Mutant by Mutant: A Minibinder Against TrpR (YerC/YecD)

The target is TrpR (YerC/YecD), from Bacteria candidate phyla.
Target sequence: MDMEPELNNKQMQELFDAVAQLKSSAEAKQFLRDLCTFSELNAMAERWQVAQQINKKVPYRKIAQQTGSSTATITRVAHWIHHGMGGYKLLLSRKK
Starting binder sequence: GEEEIERMAKEGKEFVEKEFGGSPNVTMHLTQVDVMLQFVAGADSIEEALKALRKFKAEHLAALRKSDGYTEAAENETIQVVDFVYNKVKALQ

The predicted pose of the binder on its target:
Amino acid sequence: MDMEPELNNKQMQELFDAVAQLKSSAEAKQFLRDLCTFSELNAMAERWQVAQQINKKVPYRKIAQQTGSSTATITRVAHWIHHGMGGYKLLLSRKK
Amino acid sequence: GEEEIERMAKEGKEFVEKEFGGSPNVTMHLTQVDVMLQFVAGADSIEEALKALRKFKAEHLAALRKSDGYTEAAENETIQVVDFVYNKVKALQ
């Protein structure tokens, strides 16, 4: 049984398929900027930066100082790395 | 010191598992303990550690109250988790 069945509805699947078609960071910039508000992009970029810092074993206090992220954001990302869908781990494993 | 941080980490994990082991939020609470103790370990004094924990509490409750997943249970559990760590640190004074 899927715990988040709304991720499987047609609209969600079409969004995921569209993202999967992106071929470069330039295409991702164009699509995501059209799709998202600047506020939404900033929130996503912040979470991705926090995830990268956690992966590099940067102490959480230093992450907060360097990113300006709240402890709630840091905690959410830290939790989701281990208990989410594996998406952070997937992309972090592709970094050098 | 490091021995005190390790002891508080063990005690915090035991507290969360005992009090909230059946909660859908248990893994979040375990993460909260870990994050709080890293801030405590990095503080230059007990007073700064307590200040960091008060900030942690305020930020988490604010974020929780804005979330789509807000429940009164999650809020009450979060308060208990933070207060547990806070009181352990305060006892070191």
All structures and all effects on binding described here are computed by a predictive model; none has been measured in a laboratory.

1. Q: Thr27 sits in the binder's helix 2, where it hydrogen-bonds to the target's His79 and packs against His83. What does the substitution Thr27→Arg do?
A: It is predicted to impair binding, so the starting design remains the working design. Arg27 still packs against His83, but the hydrogen bond to His79 is gone. Elsewhere, the binder's His60 gains a hydrogen bond to the target's Thr71. A likely reason is that the long, charged side chain replaces a small polar one that suited His79 better.

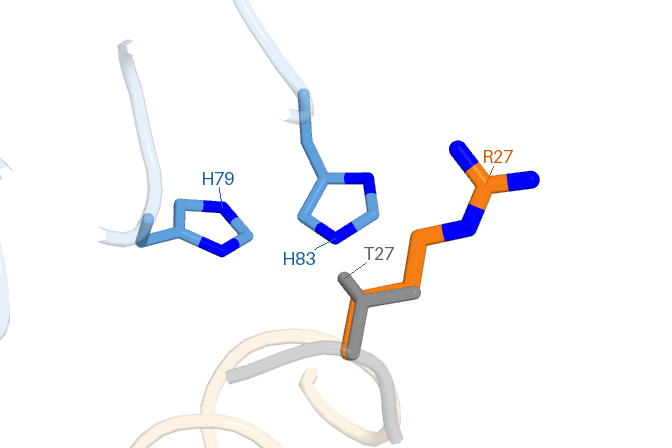
Close-up of Thr27→Arg near the target's His79 and His83, with the old side chain in gray, the new one in orange and the target's residues in blue. Dashes in these pictures mark polar contacts in a single prediction; the text goes by what most predictions agree on, which may be fewer bonds.

2. Q: His60, in the binder's helix 3, packs against the target's Thr71, Ala72 and Thr75 and hydrogen-bonds to Thr75. How does the mutant His60→Asn fare?
A: It is predicted to improve binding, and Asn60 enters the working design. The new residue hydrogen-bonds to Thr71 and packs against Ala72, giving up its contacts with Thr75. Since the list of contacts gets shorter, their number cannot explain the gain; perhaps a smaller polar side chain simply fits this threonine-rich surface better.

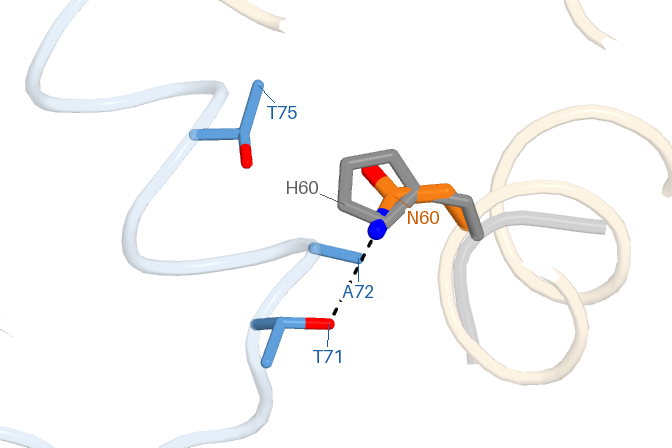
Close-up of His60→Asn near the target's Thr71, Ala72 and Thr75.

3. Q: Three substitutions come together: Val35→Met in helix 2, and Glu59→Arg and Asn60→Pro in helix 3. Val35 packs against the target's Tyr60 and Thr75; Glu59 packs against Ser70 and hydrogen-bonds to Thr71, including its backbone; Asn60 hydrogen-bonds to Thr71 and packs against Ala72. What happens?
A: The mutant ranks far lower, and the working design is unchanged. The model no longer settles on a reliable placement for the binder, so there are no new contacts to interpret. Proline commonly disrupts helices, which makes Pro60 a plausible contributor, but the three effects cannot be separated.

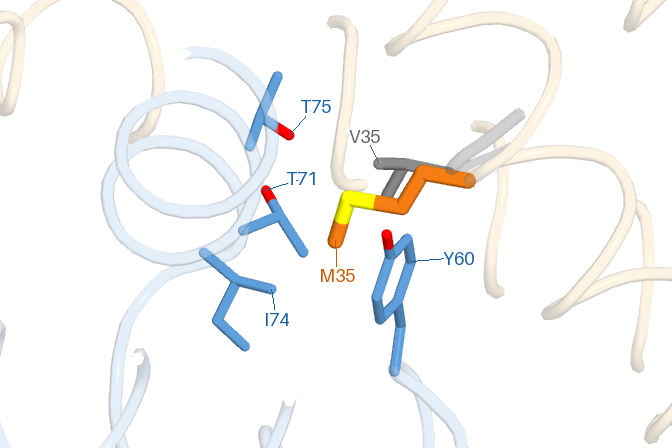
Close-up of Val35→Met near the target's Tyr60, Thr71, Ile74 and Thr75.

4. Q: The next mutant combines Val35→Ala and Phe39→Tyr in helix 2 with Ala63→Leu in helix 3. Val35 packs against the target's Tyr60 and Thr75, Phe39 against Tyr60, Arg61 and Thr71, while Ala63 only grazes Ala72. Is the trio an improvement?
A: No, it ranks lower, and the working design stays as it was. Ala35 keeps Tyr60 but loses Thr75, Tyr39 holds all of its predecessor's packing, and Leu63 now packs against Ala72 and Arg76. The binder's Gln38 also gains a hydrogen bond to the backbone of Tyr60. With contacts both won and lost, they do not explain the result.

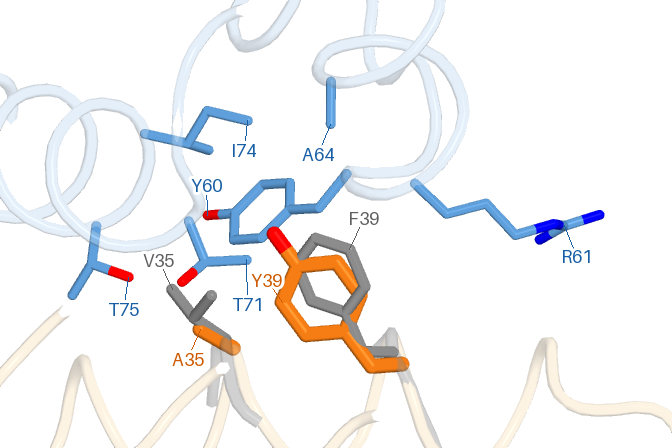
Close-up of Phe39→Tyr and Val35→Ala near the target's Tyr60, Arg61, Ala64, Thr71, Ile74 and Thr75.

5. Q: Ala43, in a binder loop, makes only slight contact with the target's Arg61. Glu59, in helix 3, packs against Ser70 and hydrogen-bonds to the side chain and backbone of Thr71. What follows from Ala43→Met plus Glu59→Arg?
A: The pair is predicted to be severely damaging and is not kept. Met43 does pack against Arg61, yet Arg59 is left with only faint contact to Ser70, Thr71 and Ala72, and its hydrogen bonds disappear. Replacing an acidic side chain with a longer basic one may cost those bonds, although the pairing leaves the blame shared.

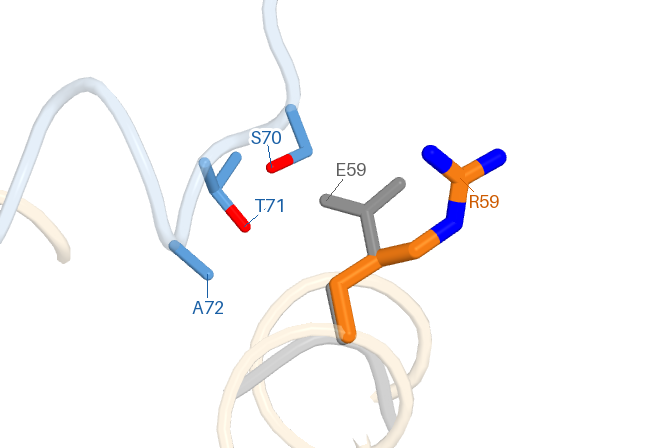
Close-up of Glu59→Arg near the target's Ser70, Thr71 and Ala72.

6. Q: Two helix 2 substitutions are tested: Thr27→Val, replacing a residue that hydrogen-bonds to the target's His79 and packs against His83, and Val35→Ile, replacing one that packs against Tyr60 and Thr75. Do these greasier choices help?
A: Binding is predicted to be strongly impaired, so neither is kept. Val27 packs against both histidines but cannot replace the side-chain hydrogen bond, and Ile35 touches the same residues as before. Nearby, the binder's Met28 loses a backbone hydrogen bond to His79, and Thr31 no longer packs against Ala78. The missing polar contacts around His79 are a reasonable suspect.

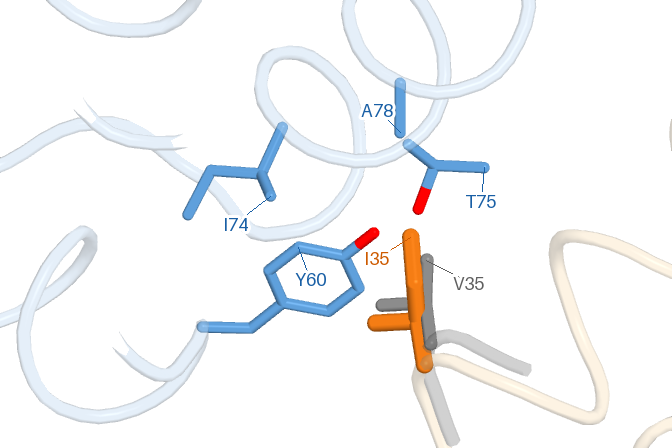
Close-up of Val35→Ile near the target's Tyr60, Ile74, Thr75 and Ala78.

7. Q: Val35→Ala returns, now with Glu48→Asp in helix 3 and Gly69→Glu in a loop. Val35 packs against the target's Tyr60 and Thr75; Glu48 and Gly69 have no steady contact with the target. What is the effect of this trio?
A: It is predicted to be advantageous, and all three substitutions join the working design. Ala35 still packs against Tyr60 and Thr75, Asp48 comes just within reach of Arg61, and Glu69 forms a salt bridge with Arg76. The new pairing of opposite charges may well contribute, but the trio does not reveal each member's share.

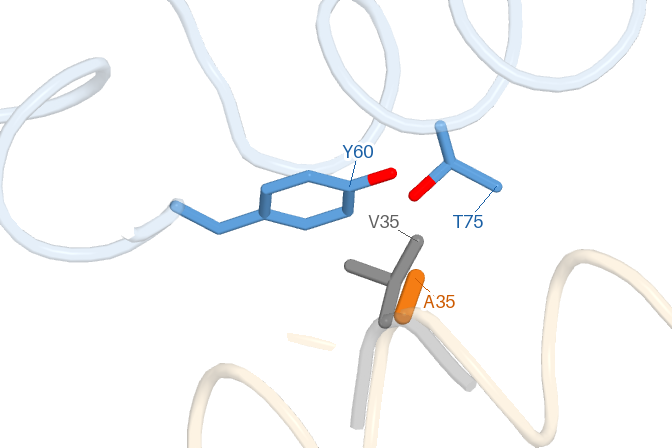
Close-up of Val35→Ala near the target's Tyr60 and Thr75.

8. Q: This mutant carries Thr27→Ser and Phe39→Leu in helix 2 and Ala63→Gly in helix 3. Thr27 hydrogen-bonds to the target's His79 and packs against His83. Phe39 packs against Tyr60, Arg61, Thr71 and Ile74, with a backbone hydrogen bond to Arg61. Ala63 lightly touches Ala72. How does it rank?
A: Much lower, so the working design stands. Ser27 and Gly63 reproduce the contacts they inherit, whereas Leu39 keeps only a weak touch on Arg61 and Thr71. Gln38 gains a hydrogen bond to the backbone of Tyr60, while Ala35 stops packing against Thr75. Losing the large aromatic ring at position 39 is the most visible change, though not an isolated one.

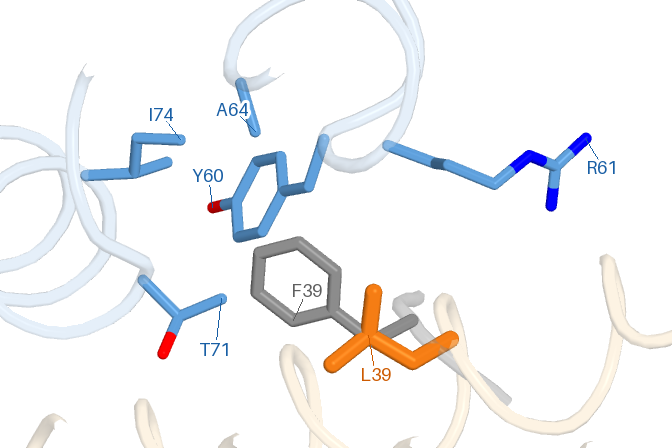
Close-up of Phe39→Leu near the target's Tyr60, Arg61, Ala64, Thr71 and Ile74.

9. Q: Glu59 is now changed alone, to Met. In helix 3, it packs against the target's Ser70 and hydrogen-bonds to both the side chain and the backbone of Thr71. Can a side chain of similar length but no charge stand in?
A: Not according to the model: the substitution is predicted to be highly damaging, and Glu59 remains. Met59 still packs against Ser70 and Thr71, but both hydrogen bonds vanish. As nothing else is altered, the loss belongs to this substitution, probably because methionine's side chain cannot supply the polar contacts that glutamate makes.

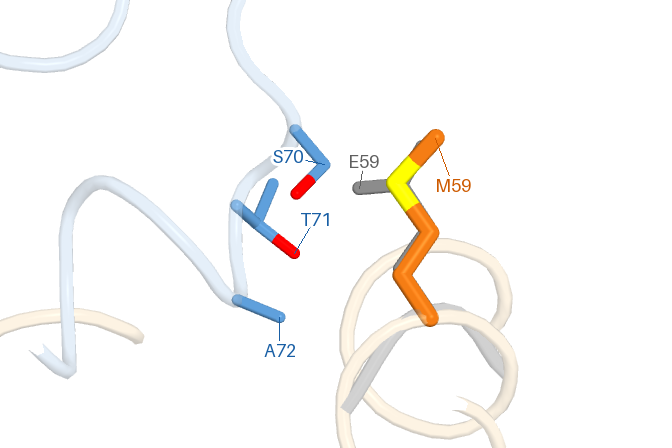
Close-up of Glu59→Met near the target's Ser70, Thr71 and Ala72.

10. Q: What if three residues become bulkier or greasier at once: Thr27→Val and Ala35→Trp in helix 2, and Ala43→Phe in a loop? Thr27 hydrogen-bonds to the target's His79 and packs against His83, Ala35 packs against Tyr60 and Thr75, and Ala43 brushes Arg61.
A: The mutant falls far below the working design, which is retained. The model finds no dependable arrangement for the complex, so the new contacts are unknown. Tryptophan is far larger than alanine and may not fit at position 35, but the combination prevents a firm assignment.

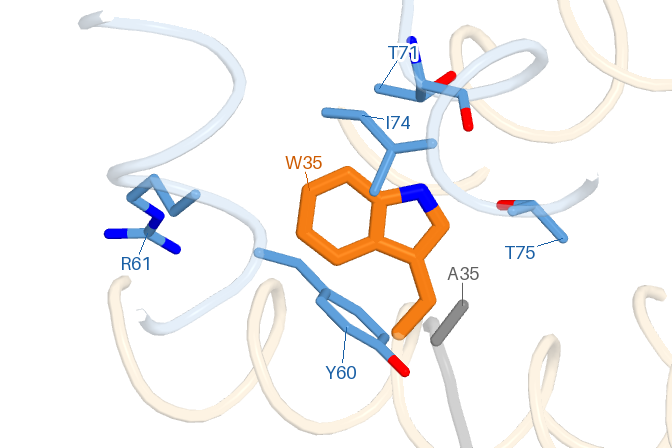
Close-up of Ala35→Trp near the target's Tyr60, Arg61, Thr71, Ile74 and Thr75.

11. Q: Ala43→Gly is a single substitution in a binder loop, at a residue with only marginal contact to the target's Arg61. Does trimming it matter?
A: It is predicted to be tolerated, ranking about level with the working design, which keeps Ala43. Gly43 has the same marginal contact with Arg61. Removing one small methyl group from a spot that contributes little probably changes little.

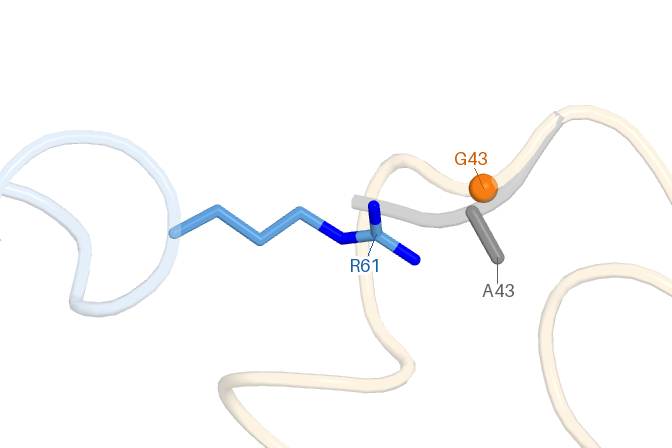
Close-up of Ala43→Gly near the target's Arg61.

12. Q: Thr27→Val in helix 2, Gly42→Leu in a loop and Glu59→Lys in helix 3 are introduced together. Thr27 hydrogen-bonds to the target's His79 and packs against His83; Gly42 lies at the edge of contact with Arg61; Glu59 packs against Ser70 and hydrogen-bonds to Thr71 and its backbone. What is the result?
A: A steep predicted loss, and none of the three is adopted. The complex has no trustworthy modelled placement, leaving no contacts to compare. Lys59 reverses the charge of a residue whose hydrogen bonds matter in the model, which may contribute, but its partners could be at fault too.

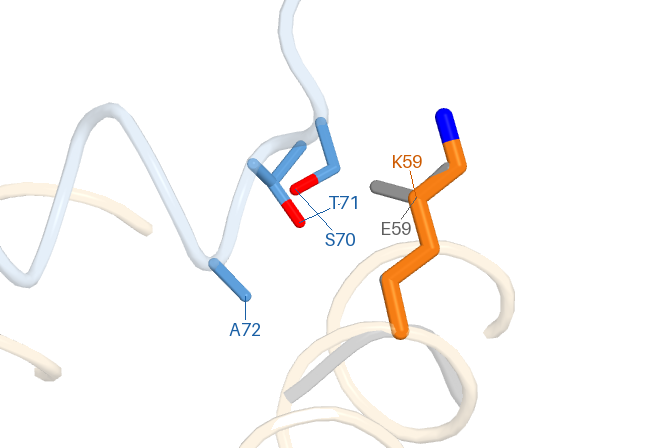
Close-up of Glu59→Lys, laid onto the earlier design's pose, near the target's Ser70, Thr71 and Ala72.

13. Q: Helix 2 receives Met28→Val and Ala35→Val, and helix 3 receives Asn60→Gln. Met28 packs against the target's His79 and hydrogen-bonds to it through its backbone; Ala35 packs against Tyr60 and Thr75; Asn60 hydrogen-bonds to Thr71 and packs against Ala72. Is this set favorable?
A: It is predicted to impair binding, and the working design is unchanged. Val28 retains packing but not the backbone hydrogen bond, and Val35 matches Ala35's contacts. Gln60 hydrogen-bonds to Thr75 and to the backbone of Thr71, while giving up Ala72. Extra hydrogen bonds at position 60 do not rescue the set, and the cause stays unresolved.

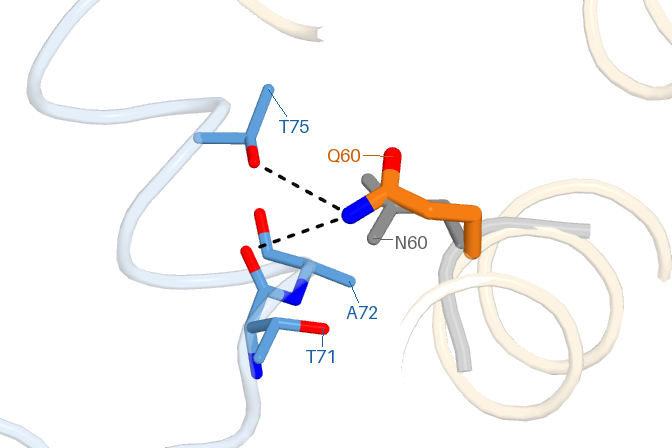
Close-up of Asn60→Gln near the target's Thr71, Ala72 and Thr75.

14. Q: Phe39→Lys in helix 2 is joined by Glu59→His in helix 3. Phe39 packs against the target's Tyr60, Arg61, Thr71 and Ile74 and makes a backbone hydrogen bond to Arg61; Glu59 packs against Ser70 and hydrogen-bonds to Thr71 and its backbone. How does the pair perform?
A: It ranks far lower and is dropped. No modelled position of the binder is reliable enough to yield contacts. One plausible factor is that Lys39 puts a positive charge where an aromatic ring had packed beside the positively charged Arg61, but His59 changes a second important site.

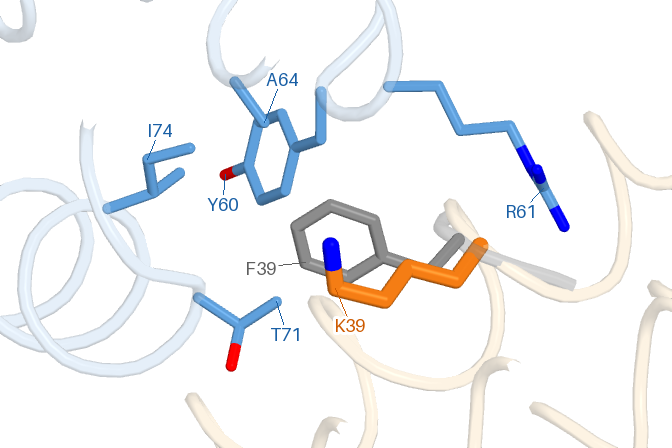
Close-up of Phe39→Lys, laid onto the earlier design's pose, near the target's Tyr60, Arg61, Ala64, Thr71 and Ile74.

15. Q: Two aromatic residues enter helix 2, through Thr27→Tyr and Gln38→Phe, while Asn60→Gln is made again in helix 3. Thr27 hydrogen-bonds to the target's His79 and packs against His83, Gln38 packs against Tyr60, and Asn60 hydrogen-bonds to Thr71 and packs against Ala72. What does the model say?
A: The mutant is predicted to be badly damaging, so the working design holds. Tyr27 packs against His83 without the bond to His79, and Phe38 still packs against Tyr60. Gln60 keeps Ala72 and hydrogen-bonds to Thr75 and the backbone of Thr71. Met28 also loses its backbone bond to His79, so weakened polar contact with that histidine may be part of the problem.

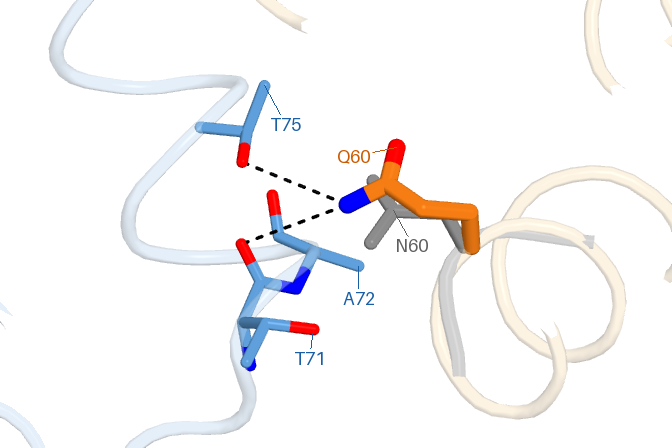
Close-up of Asn60→Gln near the target's Thr71, Ala72 and Thr75.

16. Q: Gln38→Asn in helix 2 is paired with Ala52→Ile in helix 3. Gln38 packs against the target's Tyr60, and Ala52 has only a light touch on Arg61. Does the pair change the ranking?
A: Yes, it ranks higher, and both substitutions pass into the working design. Asn38 keeps its packing and adds a side-chain hydrogen bond to the backbone of Tyr60; Ile52 packs against Arg61. The binder's Gly42 also gains a backbone hydrogen bond to Arg61. Better coverage of these two target residues may explain the gain, with credit shared by the pair.

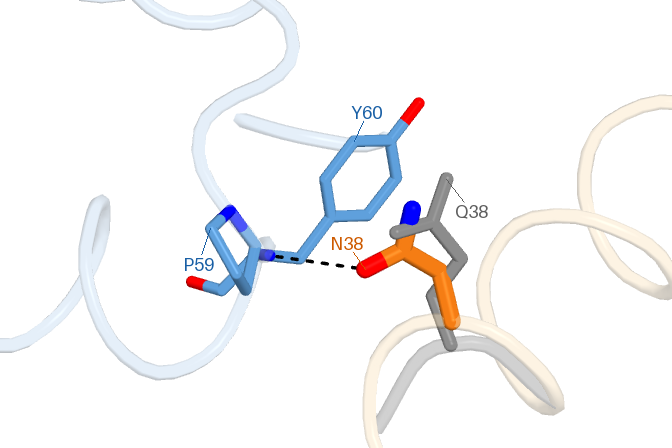
Close-up of Gln38→Asn near the target's Pro59 and Tyr60.

17. Q: The mutant combines Ala41→Phe in a loop with Ile52→Arg and Phe56→Leu in helix 3. Ala41 makes a backbone hydrogen bond to the target's Arg61, Ile52 packs against Arg61, and Phe56 packs against Thr71 and Thr75. What becomes of binding?
A: It is predicted to be impaired, and the working design stays. Phe41 has no steady contact, Arg52 packs against Arg61 despite their like charges, and Leu56 reaches only Thr71. Phe39 and Gly42 also lose their backbone hydrogen bonds to Arg61. Repulsion between the two arginines is a likely contributor, but not a proven sole cause.

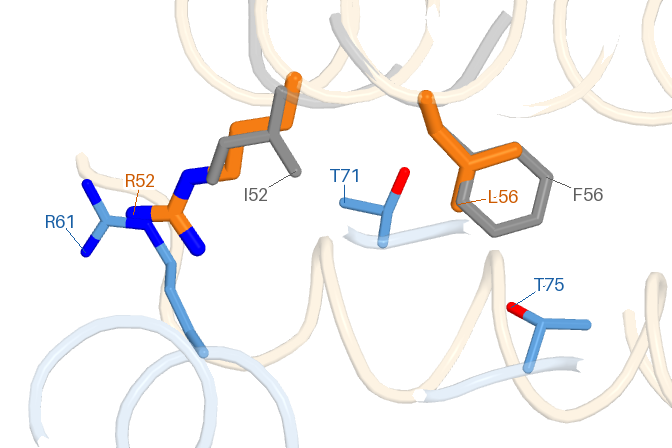
Close-up of Phe56→Leu and Ile52→Arg near the target's Arg61, Thr71 and Thr75.

18. Q: Ala35→Gly in helix 2, Ala63→Leu in helix 3 and Glu69→Arg in a loop are made together. Ala35 packs against the target's Tyr60 and Thr75, Ala63 barely meets Ala72, and Glu69 forms a salt bridge with Arg76. How is this mutant ranked?
A: Lower than the working design, which is kept. Gly35 has only slight contact with Tyr60, Leu63 packs against Ala72, and Arg69 turns to the target's Glu4, with which it forms a new salt bridge. One salt bridge thus replaces another, so the loss of side-chain packing at position 35 may matter more, though the trio does not settle it.

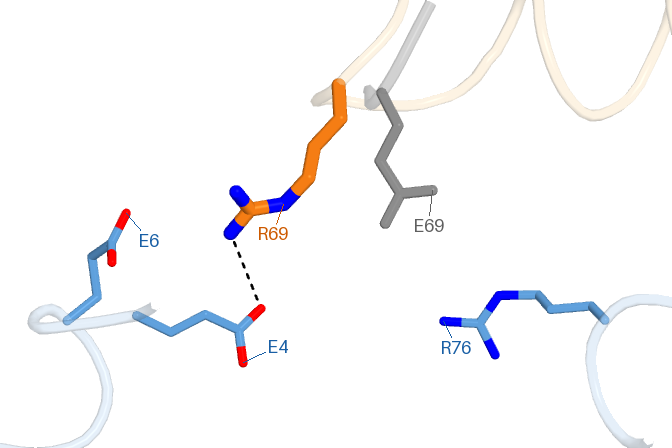
Close-up of Glu69→Arg near the target's Glu4, Glu6 and Arg76.

19. Q: Three helix 2 substitutions are combined: Thr31→Ser, Asn38→Met and Phe39→Trp. Thr31 packs against the target's Ala78 and His79. Asn38 packs against Tyr60 and hydrogen-bonds to its backbone. Phe39 packs against Tyr60, Arg61, Thr71 and Ile74 and makes a backbone hydrogen bond to Arg61. Is a broader aromatic surface useful here?
A: In this company it is not: the mutant ranks far lower, and the working design is retained. Trp39 adds packing against Ala64 and a hydrogen bond to Thr75, but the backbone bond to Arg61 is lost. Ser31 hydrogen-bonds to His79 and drops Ala78; Met38 keeps only its packing. Thr27 and Met28 lose their hydrogen bonds to His79, and Ala35 its packing against Tyr60. The larger ring may disturb its surroundings, but the effects are entangled.

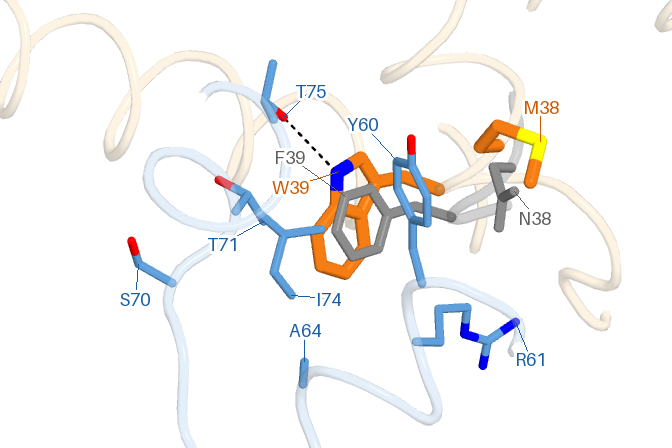
Close-up of Phe39→Trp and Asn38→Met near the target's Tyr60, Arg61, Ala64, Ser70, Thr71, Ile74 and Thr75.

The best design overall is therefore the one with Ala35, Asn38, Asp48, Ile52, Asn60 and Glu69. It is predicted to bind far better than the starting design.
Final binder sequence: GEEEIERMAKEGKEFVEKEFGGSPNVTMHLTQVDAMLNFVAGADSIEDALKILRKFKAENLAALRKSDEYTEAAENETIQVVDFVYNKVKALQ

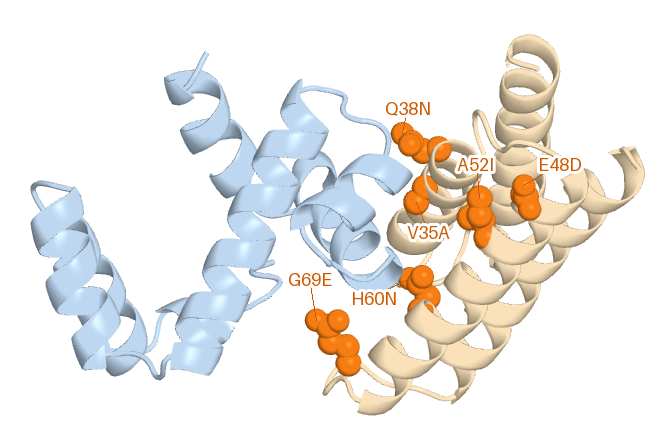
The whole final complex, with the target in pale blue, the binder in pale orange and the side chains that differ from the start as orange spheres.

What this target wants from a binder

The predictions favor a binder whose helices 2 and 3 combine snug packing with well-placed polar groups. The clearest lessons come from single substitutions. Position 59 wants glutamate, hydrogen-bonded to the target's Thr71: methionine alone is strongly damaging, and arginine, lysine and histidine all appear in poorly ranked combinations. Position 60 prefers asparagine to histidine; glutamine does not succeed in either combination that includes it. Position 27 favors threonine, near His79 and His83, over arginine. Valine, serine and tyrosine there also fare poorly, but always with other changes.

Other preferences are less certain. Position 39 appears to want phenylalanine against Tyr60, Arg61, Thr71 and Ile74, since no combination replacing it ranks higher. At position 35, alanine belongs to the best design, but it also appears in a losing mutant, so small size alone guarantees nothing. Asn38 and Ile52 arrive together and cover Tyr60 and Arg61. Glu69 offers a charge partner for Arg76, but it too arrives in company.

The sensible course is to avoid adding positive charge beside Arg61, to protect the polar contacts with His79 and Thr71, and to be wary of trading them for bulk. Position 43 tolerates glycine, so it seems a less critical site. More contacts do not always mean a better prediction, and substitutions tested together deserve separate tests before any one is credited.